# Reading side-chain swaps in a minibinder against a bacterial archease

The starting design is an 80-residue minibinder built from strands and two helices, and the calculation cannot place it reliably on its target, a bacterial archease domain-containing protein.

Target sequence: MTPPTSRTEEHIGEWRVSIVADTLEGVFGELARVIAHAAGDPEGEGVAWESLEVSARDPATLLVDAANELIGRGEANGVAYDELANVSLVGGEGGEVALHAQVRGRRVAHWTSPLKAATYHALALEERNGRWRAQVLFDV

Starting design: QLELNLKSKYENGRIKFEYDNGERTIRITIKKEISEEKYRELVREVREFLKELLEEHKGEIEMGEVYRELIKFIYLFLRR

The predicted pose of the binder on its target:
Amino acid sequence: MTPPTSRTEEHIGEWRVSIVADTLEGVFGELARVIAHAAGDPEGEGVAWESLEVSARDPATLLVDAANELIGRGEANGVAYDELANVSLVGGEGGEVALHAQVRGRRVAHWTSPLKAATYHALALEERNGRWRAQVLFDV
Amino acid sequence: QLELNLKSKYENGRIKFEYDNGERTIRITIKKEISEEKYRELVREVREFLKELLEEHKGEIEMGEVYRELIKFIYLFLRR
């Protein structure tokens, strides 16, 4: 099992993040780590596990909505949420998909994240030869 | 009293959220004596409104920012 990896390409006004993982769940985990890493140095206490539940029309859209949940919640709570556990991806009625997970992280003394939001533009999510690849554009 | 208006968009990094007849915005009035059950119902309604708004406006460039700001608002102002 190869750990997920990511690469960030910085451009004026945006970050292009590419992720490779062995599982779709690993894509979401690596996404969380990228967002949390941007938040600053985690010098505070670890927080208790919290529920993370997000739904969307399709898996690619779910990736963006989960990213925005993590950015918004993280900024509000001052927590770099870098760990997902018990990750479940389920299809819903009408083709919708849902992410159910537990999330935690550590408090950040100075929230310095440049990330304003994940966008729906240039979004990619695909599986090829047993590997998942994703691309998310962030406004900065 | 707290007022939200999602029509104000992200351009200044702030969101207002309000409800009136058929506008699909919810004005949220928070009282200090709101029971835990009532608070959870309110959070659920706000999240459902967000889902409907995202579906209606899925192609628009600033919808990711609207999502993020509303989530931030939920955790700053609506959580117990």

Every structure and outcome here is a prediction, with no binding measurement behind it. Each mutant is made from the best design so far and compared with it. Swaps are always in the binder, and target residues are identified as such.

## Mutant 1

Problem: L54 lies in helix 1, and Y75 and L76 in helix 2, all without reliable contacts. What does L54->M/Y75->R/L76->Q do?

Solution: It underperforms the start in silico and is dropped. The binder still has no settled position, and the three effects cannot be separated.

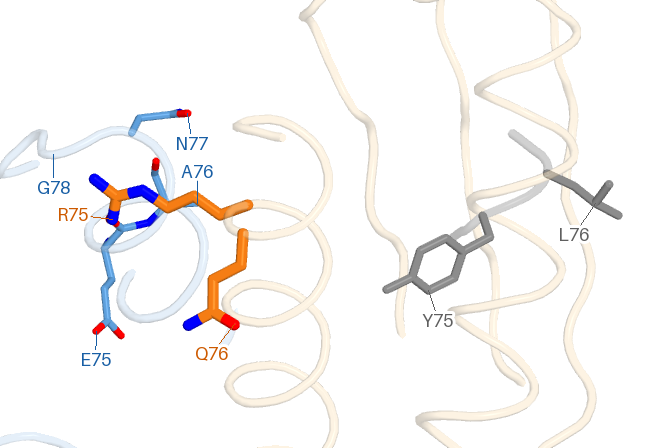
Y75->R/L76->Q near target E75, A76 and N77, with old side chains gray, new ones orange and target residues blue. Only one of the repeated predictions is pictured each time, with dashes for its possible hydrogen bonds; the description keeps to bonds found in a majority of the models.

## Mutant 2

Problem: M63, in helix 2, has no assignable target partner. How does the branched replacement M63->I fare?

Solution: The calculation disfavors it. Placement remains uncertain, so contacts offer no explanation.

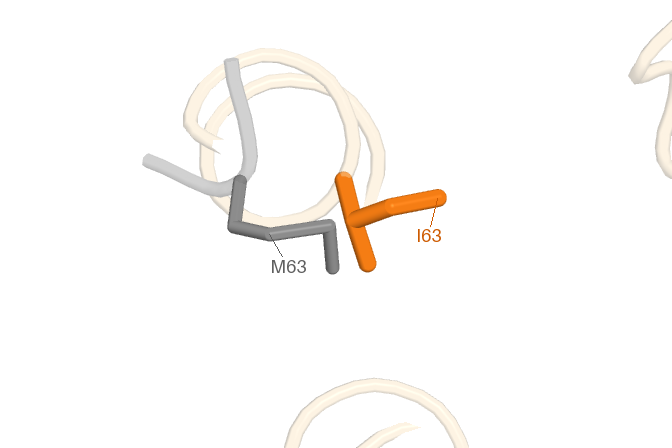
M63->I, with no target residue close enough to draw.

## Mutant 3

Problem: L54->Q puts a polar amide in place of a helix 1 leucine whose contacts are undefined. What follows?

Solution: This mutant underperforms in silico, with no dependable docking. Losing a hydrophobic side chain may weaken the binder's own packing.

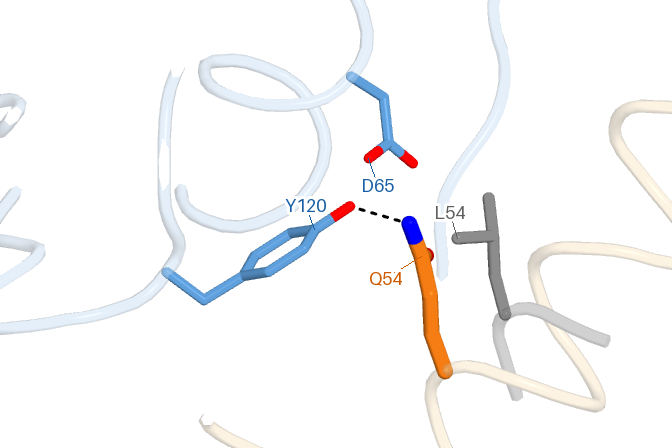
L54->Q with target D65 and Y120.

## Mutant 4

Problem: Y75 in helix 2 has no established contact. What happens with the smaller ring of Y75->H?

Solution: Histidine is disfavored by the calculation. Neither version yields a trustworthy interface from which to infer why.

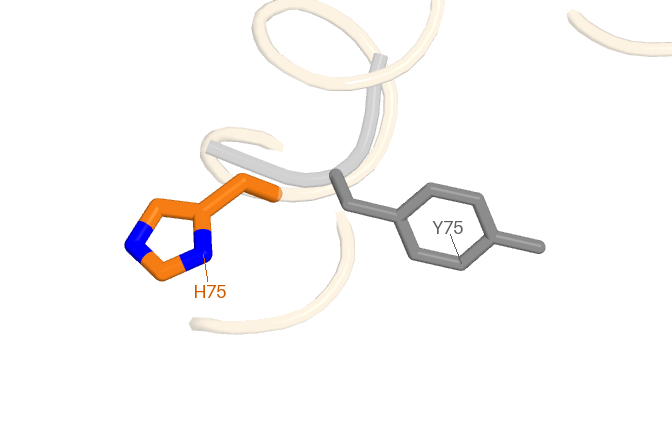
Y75->H, with no target residue within drawing range.

## Mutant 5

Problem: K51->E/E55->M/R79->M reverses one charge in helix 1 and removes one from each helix, at sites without known partners. How does it compare?

Solution: In silico it underperforms, and the start remains the best design so far. With placement still unresolved, no single swap can be blamed.

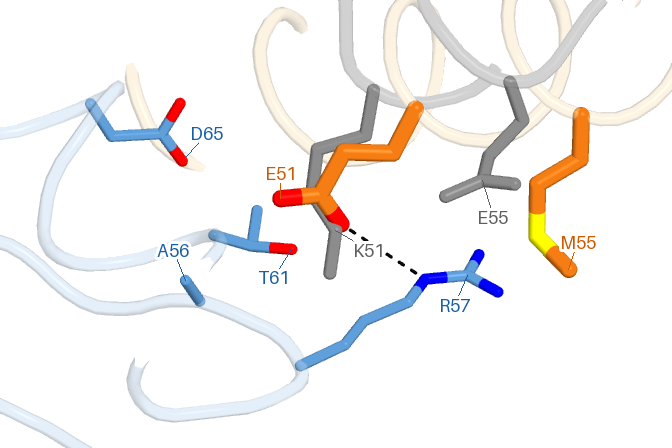
K51->E/E55->M with target A56, R57, T61 and D65.

## Mutant 6

Problem: N12 and K31 sit in loops and R14 in strand 2, none with defined contacts. What comes of N12->D/R14->K/K31->P?

Solution: The mutant far outperforms the start in silico, and all three swaps are carried forward. The binder now takes a definite position, although none of the new residues touches the target consistently. Proline may stiffen its loop, or the lower net charge may matter, but no swap is tested alone.

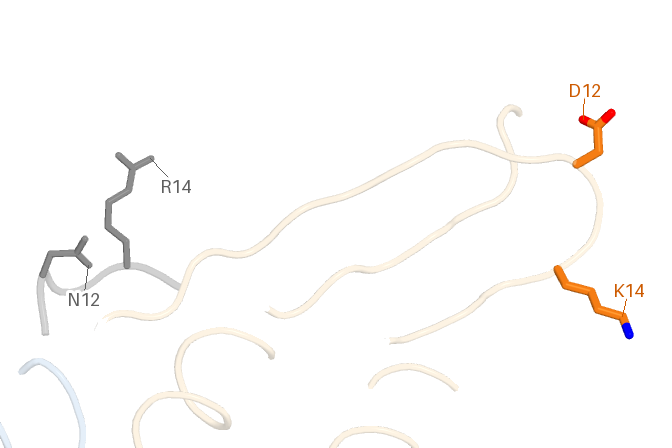
N12->D/R14->K, with no target residue near enough to show.

## Mutant 7

Problem: I71 in helix 2 rests against target E69, G72 and R73. What is the effect of I71->E?

Solution: The calculation strongly disfavors it, and the binder loses its defined placement. Isoleucine probably provides a nonpolar cover over the target helix, whereas a carboxylate would be costly to bury and could repel target E69.

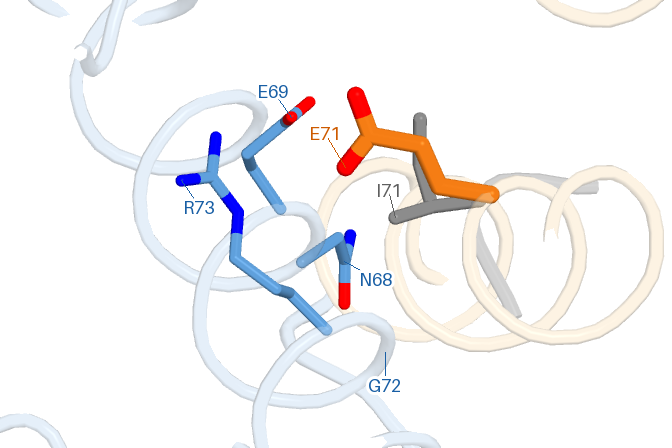
I71->E with target N68, E69, G72 and R73.

## Mutant 8

Problem: I26, in strand 3, makes no lasting contact with the target. Does moving its branch point with I26->L matter?

Solution: Leucine is favored by the calculation and is kept. It makes no lasting contact either, so the benefit may come from packing within the binder.

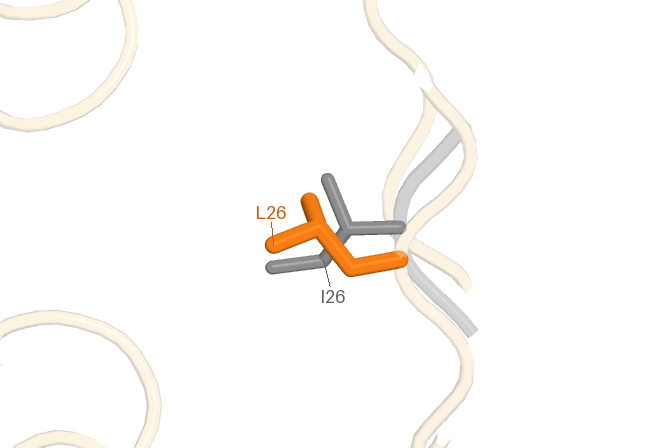
I26->L, with no target residue in drawing range.

## Mutant 9

Problem: L76 in helix 2 leans on target A76. How does L76->I compare?

Solution: The two are about level in silico, and leucine stays. Isoleucine reaches the same alanine, suggesting that this small hydrophobic contact accepts either shape.

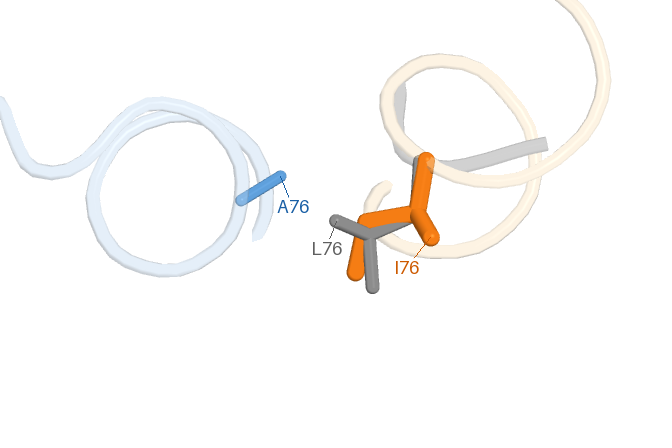
L76->I beside target A76.

## Mutant 10

Problem: Y75 in helix 2 now lies against target R73 and hydrogen-bonds to it. What does Y75->W do?

Solution: Tryptophan underperforms by a wide margin in silico, leaving no reliable docking. It is aromatic but bulkier and lacks the hydroxyl, so it probably cannot reproduce tyrosine's combination of fit and hydrogen bonding.

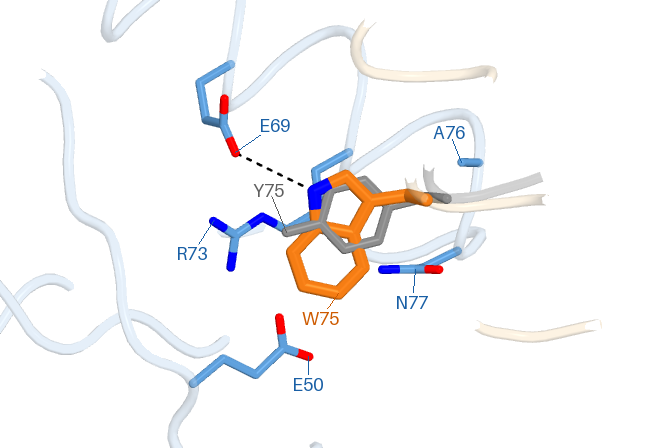
Y75->W with target E69, R73, A76 and N77.

## Mutant 11

Problem: Y67 in helix 2 covers target D65, N68 and E69, with a hydrogen bond to the last. How does Y67->K fare beside these acids?

Solution: It is heavily disfavored by the calculation, and the interface becomes uncertain. A complementary charge apparently cannot replace the broad ring that spans this stretch of target helix.

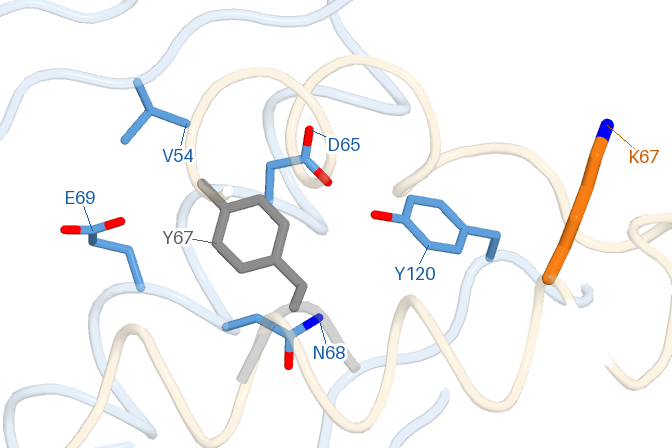
Y67->K with target D65, N68 and E69.

## Mutant 12

Problem: E65 in helix 2 sits near another negative charge, target D139. What happens when E65->D shortens it?

Solution: The mutant underperforms sharply in silico and has no dependable position. The contacts do not explain so large an effect. One possibility is that aspartate, a poorer helix former, unsettles helix 2.

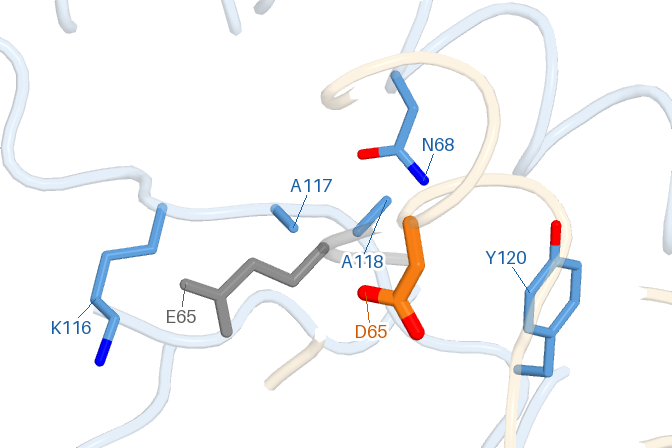
E65->D with target N68, K116, A117, A118 and Y120.

## Mutant 13

Problem: L2, in a loop at the binder's N-terminus, has no persistent target partner. What does L2->E change?

Solution: The calculation strongly favors it, and E2 joins the best design so far. The glutamate has no persistent partner either, but contacts shift elsewhere. Binder K14 gains packing and a salt bridge with target E53, and binder R24 meets target Y120. Salt bridges from binder R47 to target E69 and binder E55 to target R57 disappear, as does the contact of binder I61 with target H121. The effect seems indirect, perhaps a change in how the binder is seated.

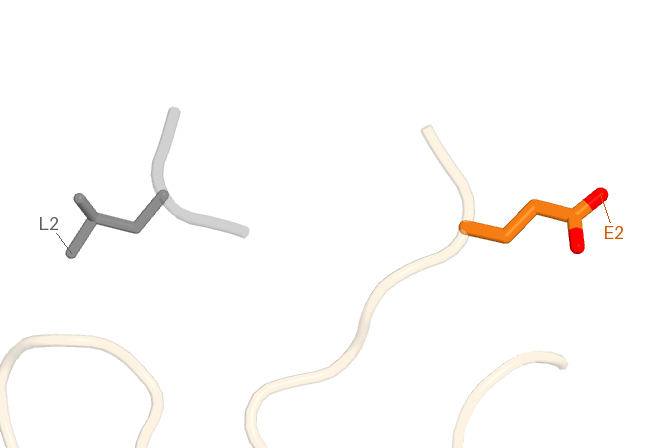
L2->E, with no target residue close enough to appear.

## Mutant 14

Problem: R27 in strand 3 touches target E96 and forms a salt bridge with it. What follows from the charge reversal R27->E?

Solution: The calculation shows little preference, and arginine is retained. The new glutamate sits near the like charge of target E96, so this pairing probably contributes little, perhaps because water screens it.

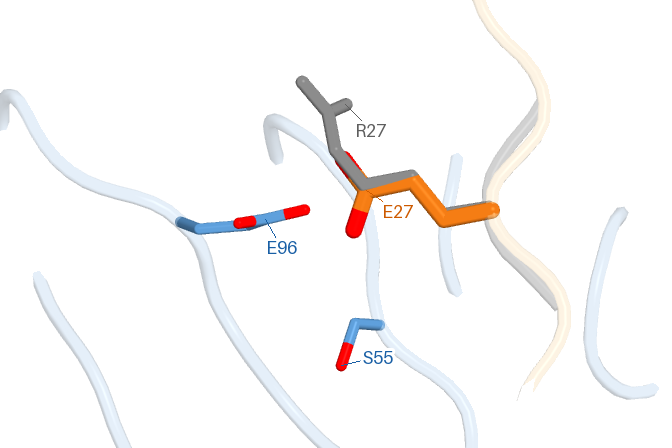
R27->E with target S55 and E96.

## Mutant 15

Problem: K72 in helix 2 stretches across target G72, E75 and A76. How does K72->N fare?

Solution: Asparagine greatly underperforms lysine in silico, and the binder can no longer be placed reliably. A short polar side chain may fail to cover this surface, and it also supports helices less well.

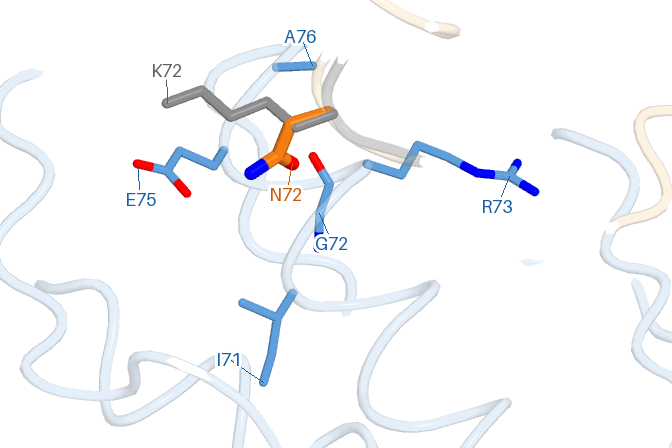
K72->N with target G72, E75 and A76.

## Mutant 16

Problem: Binder K72 again starts against target G72, E75 and A76. What about the uncharged replacement K72->M?

Solution: The result is roughly a tie in silico, so lysine stays. Methionine touches the same target residues. Taken with asparagine, this suggests that a long, helix-compatible side chain matters more here than positive charge.

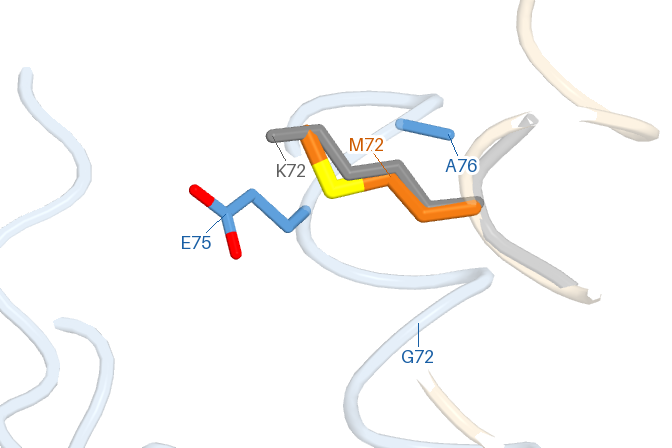
K72->M with target G72, E75 and A76.

## Mutant 17

Problem: Binder loop residue E62 hydrogen-bonds to target H121. In helix 2, I71 meets target E69, G72 and R73, while binder R79 hydrogen-bonds to the backbone of target A76. What does E62->K/I71->M/R79->Y do?

Solution: The combination is strongly disfavored by the calculation, and no clear docking survives. It may disrupt both hydrogen bonds and the packing between them, but each swap's share is unknown.

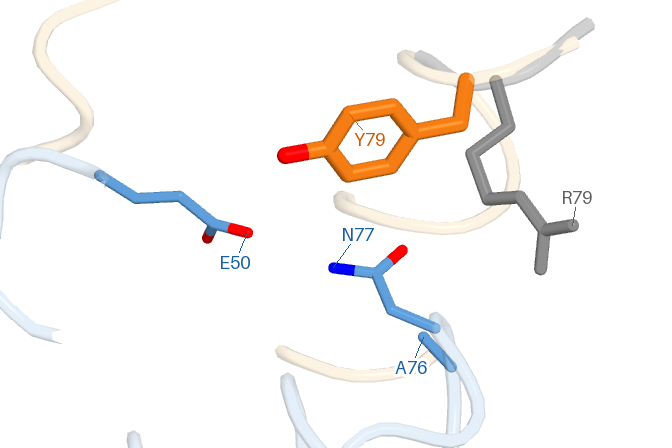
R79->Y with target E50, A76 and N77.

## Mutant 18

Problem: Y75 in helix 2 engages target R73 through packing and a hydrogen bond. What is the effect of Y75->K?

Solution: In silico, lysine underperforms severely, and the binder's position becomes uncertain. It removes the ring and could repel target R73. The histidine and tryptophan results are also consistent with a preference for tyrosine's shape and hydroxyl, although histidine was tried before any interface was defined.

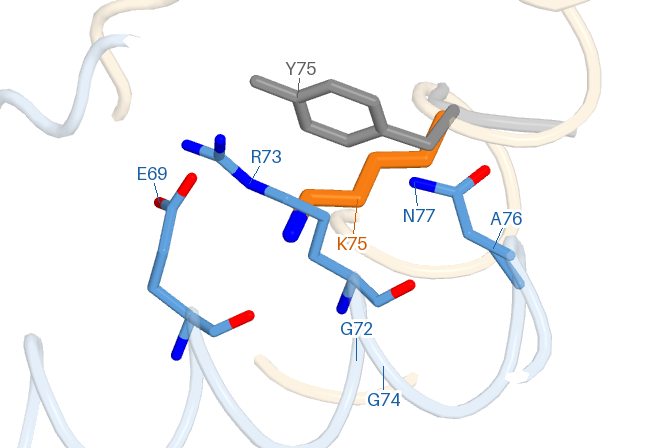
Y75->K with target E69, G72, R73 and A76.

## The resulting design

The overall best is mutant 13, which carries L2->E/N12->D/R14->K/I26->L/K31->P. It far outperforms the start in silico and has a confidently predicted interface.

Final design: QEELNLKSKYEDGKIKFEYDNGERTLRITIPKEISEEKYRELVREVREFLKELLEEHKGEIEMGEVYRELIKFIYLFLRR

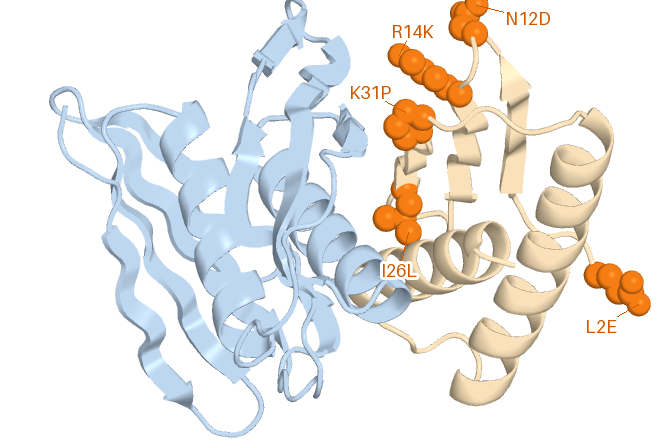
The whole final complex, with the target pale blue, the binder pale orange and side chains that differ from the start as orange spheres.

## What this target wants from a binder

The predictions favor a binder helix laid along the target helix from D65 to A76. On the binder, they favor tyrosine at 67 for broad coverage, nonpolar isoleucine at 71 over target G72, a long side chain such as lysine or methionine at 72, and tyrosine at 75 against target R73. Position 76 accepts leucine or isoleucine.

Polar contacts surround this core in the model, though none is tested alone. Binder E62 hydrogen-bonds to target H121, the backbone of binder G64 to target N68, and binder R79 to the backbone of target A76. Binder R68 forms a salt bridge with target E75 and a hydrogen bond to the backbone of target K116.

Beside the helix, binder K14, T29 and P31 gather around target E53, and binder R24 meets target Y120. The salt bridge from binder R27 to target E96 appears dispensable.

The computed gains all come from swaps in loops and strands, mostly at positions without direct target contact. The predictions therefore favor exploring that supporting framework while preserving helix 2, and avoiding aspartate at 65, lysine at 67, glutamate at 71, asparagine at 72, and tryptophan or lysine at 75.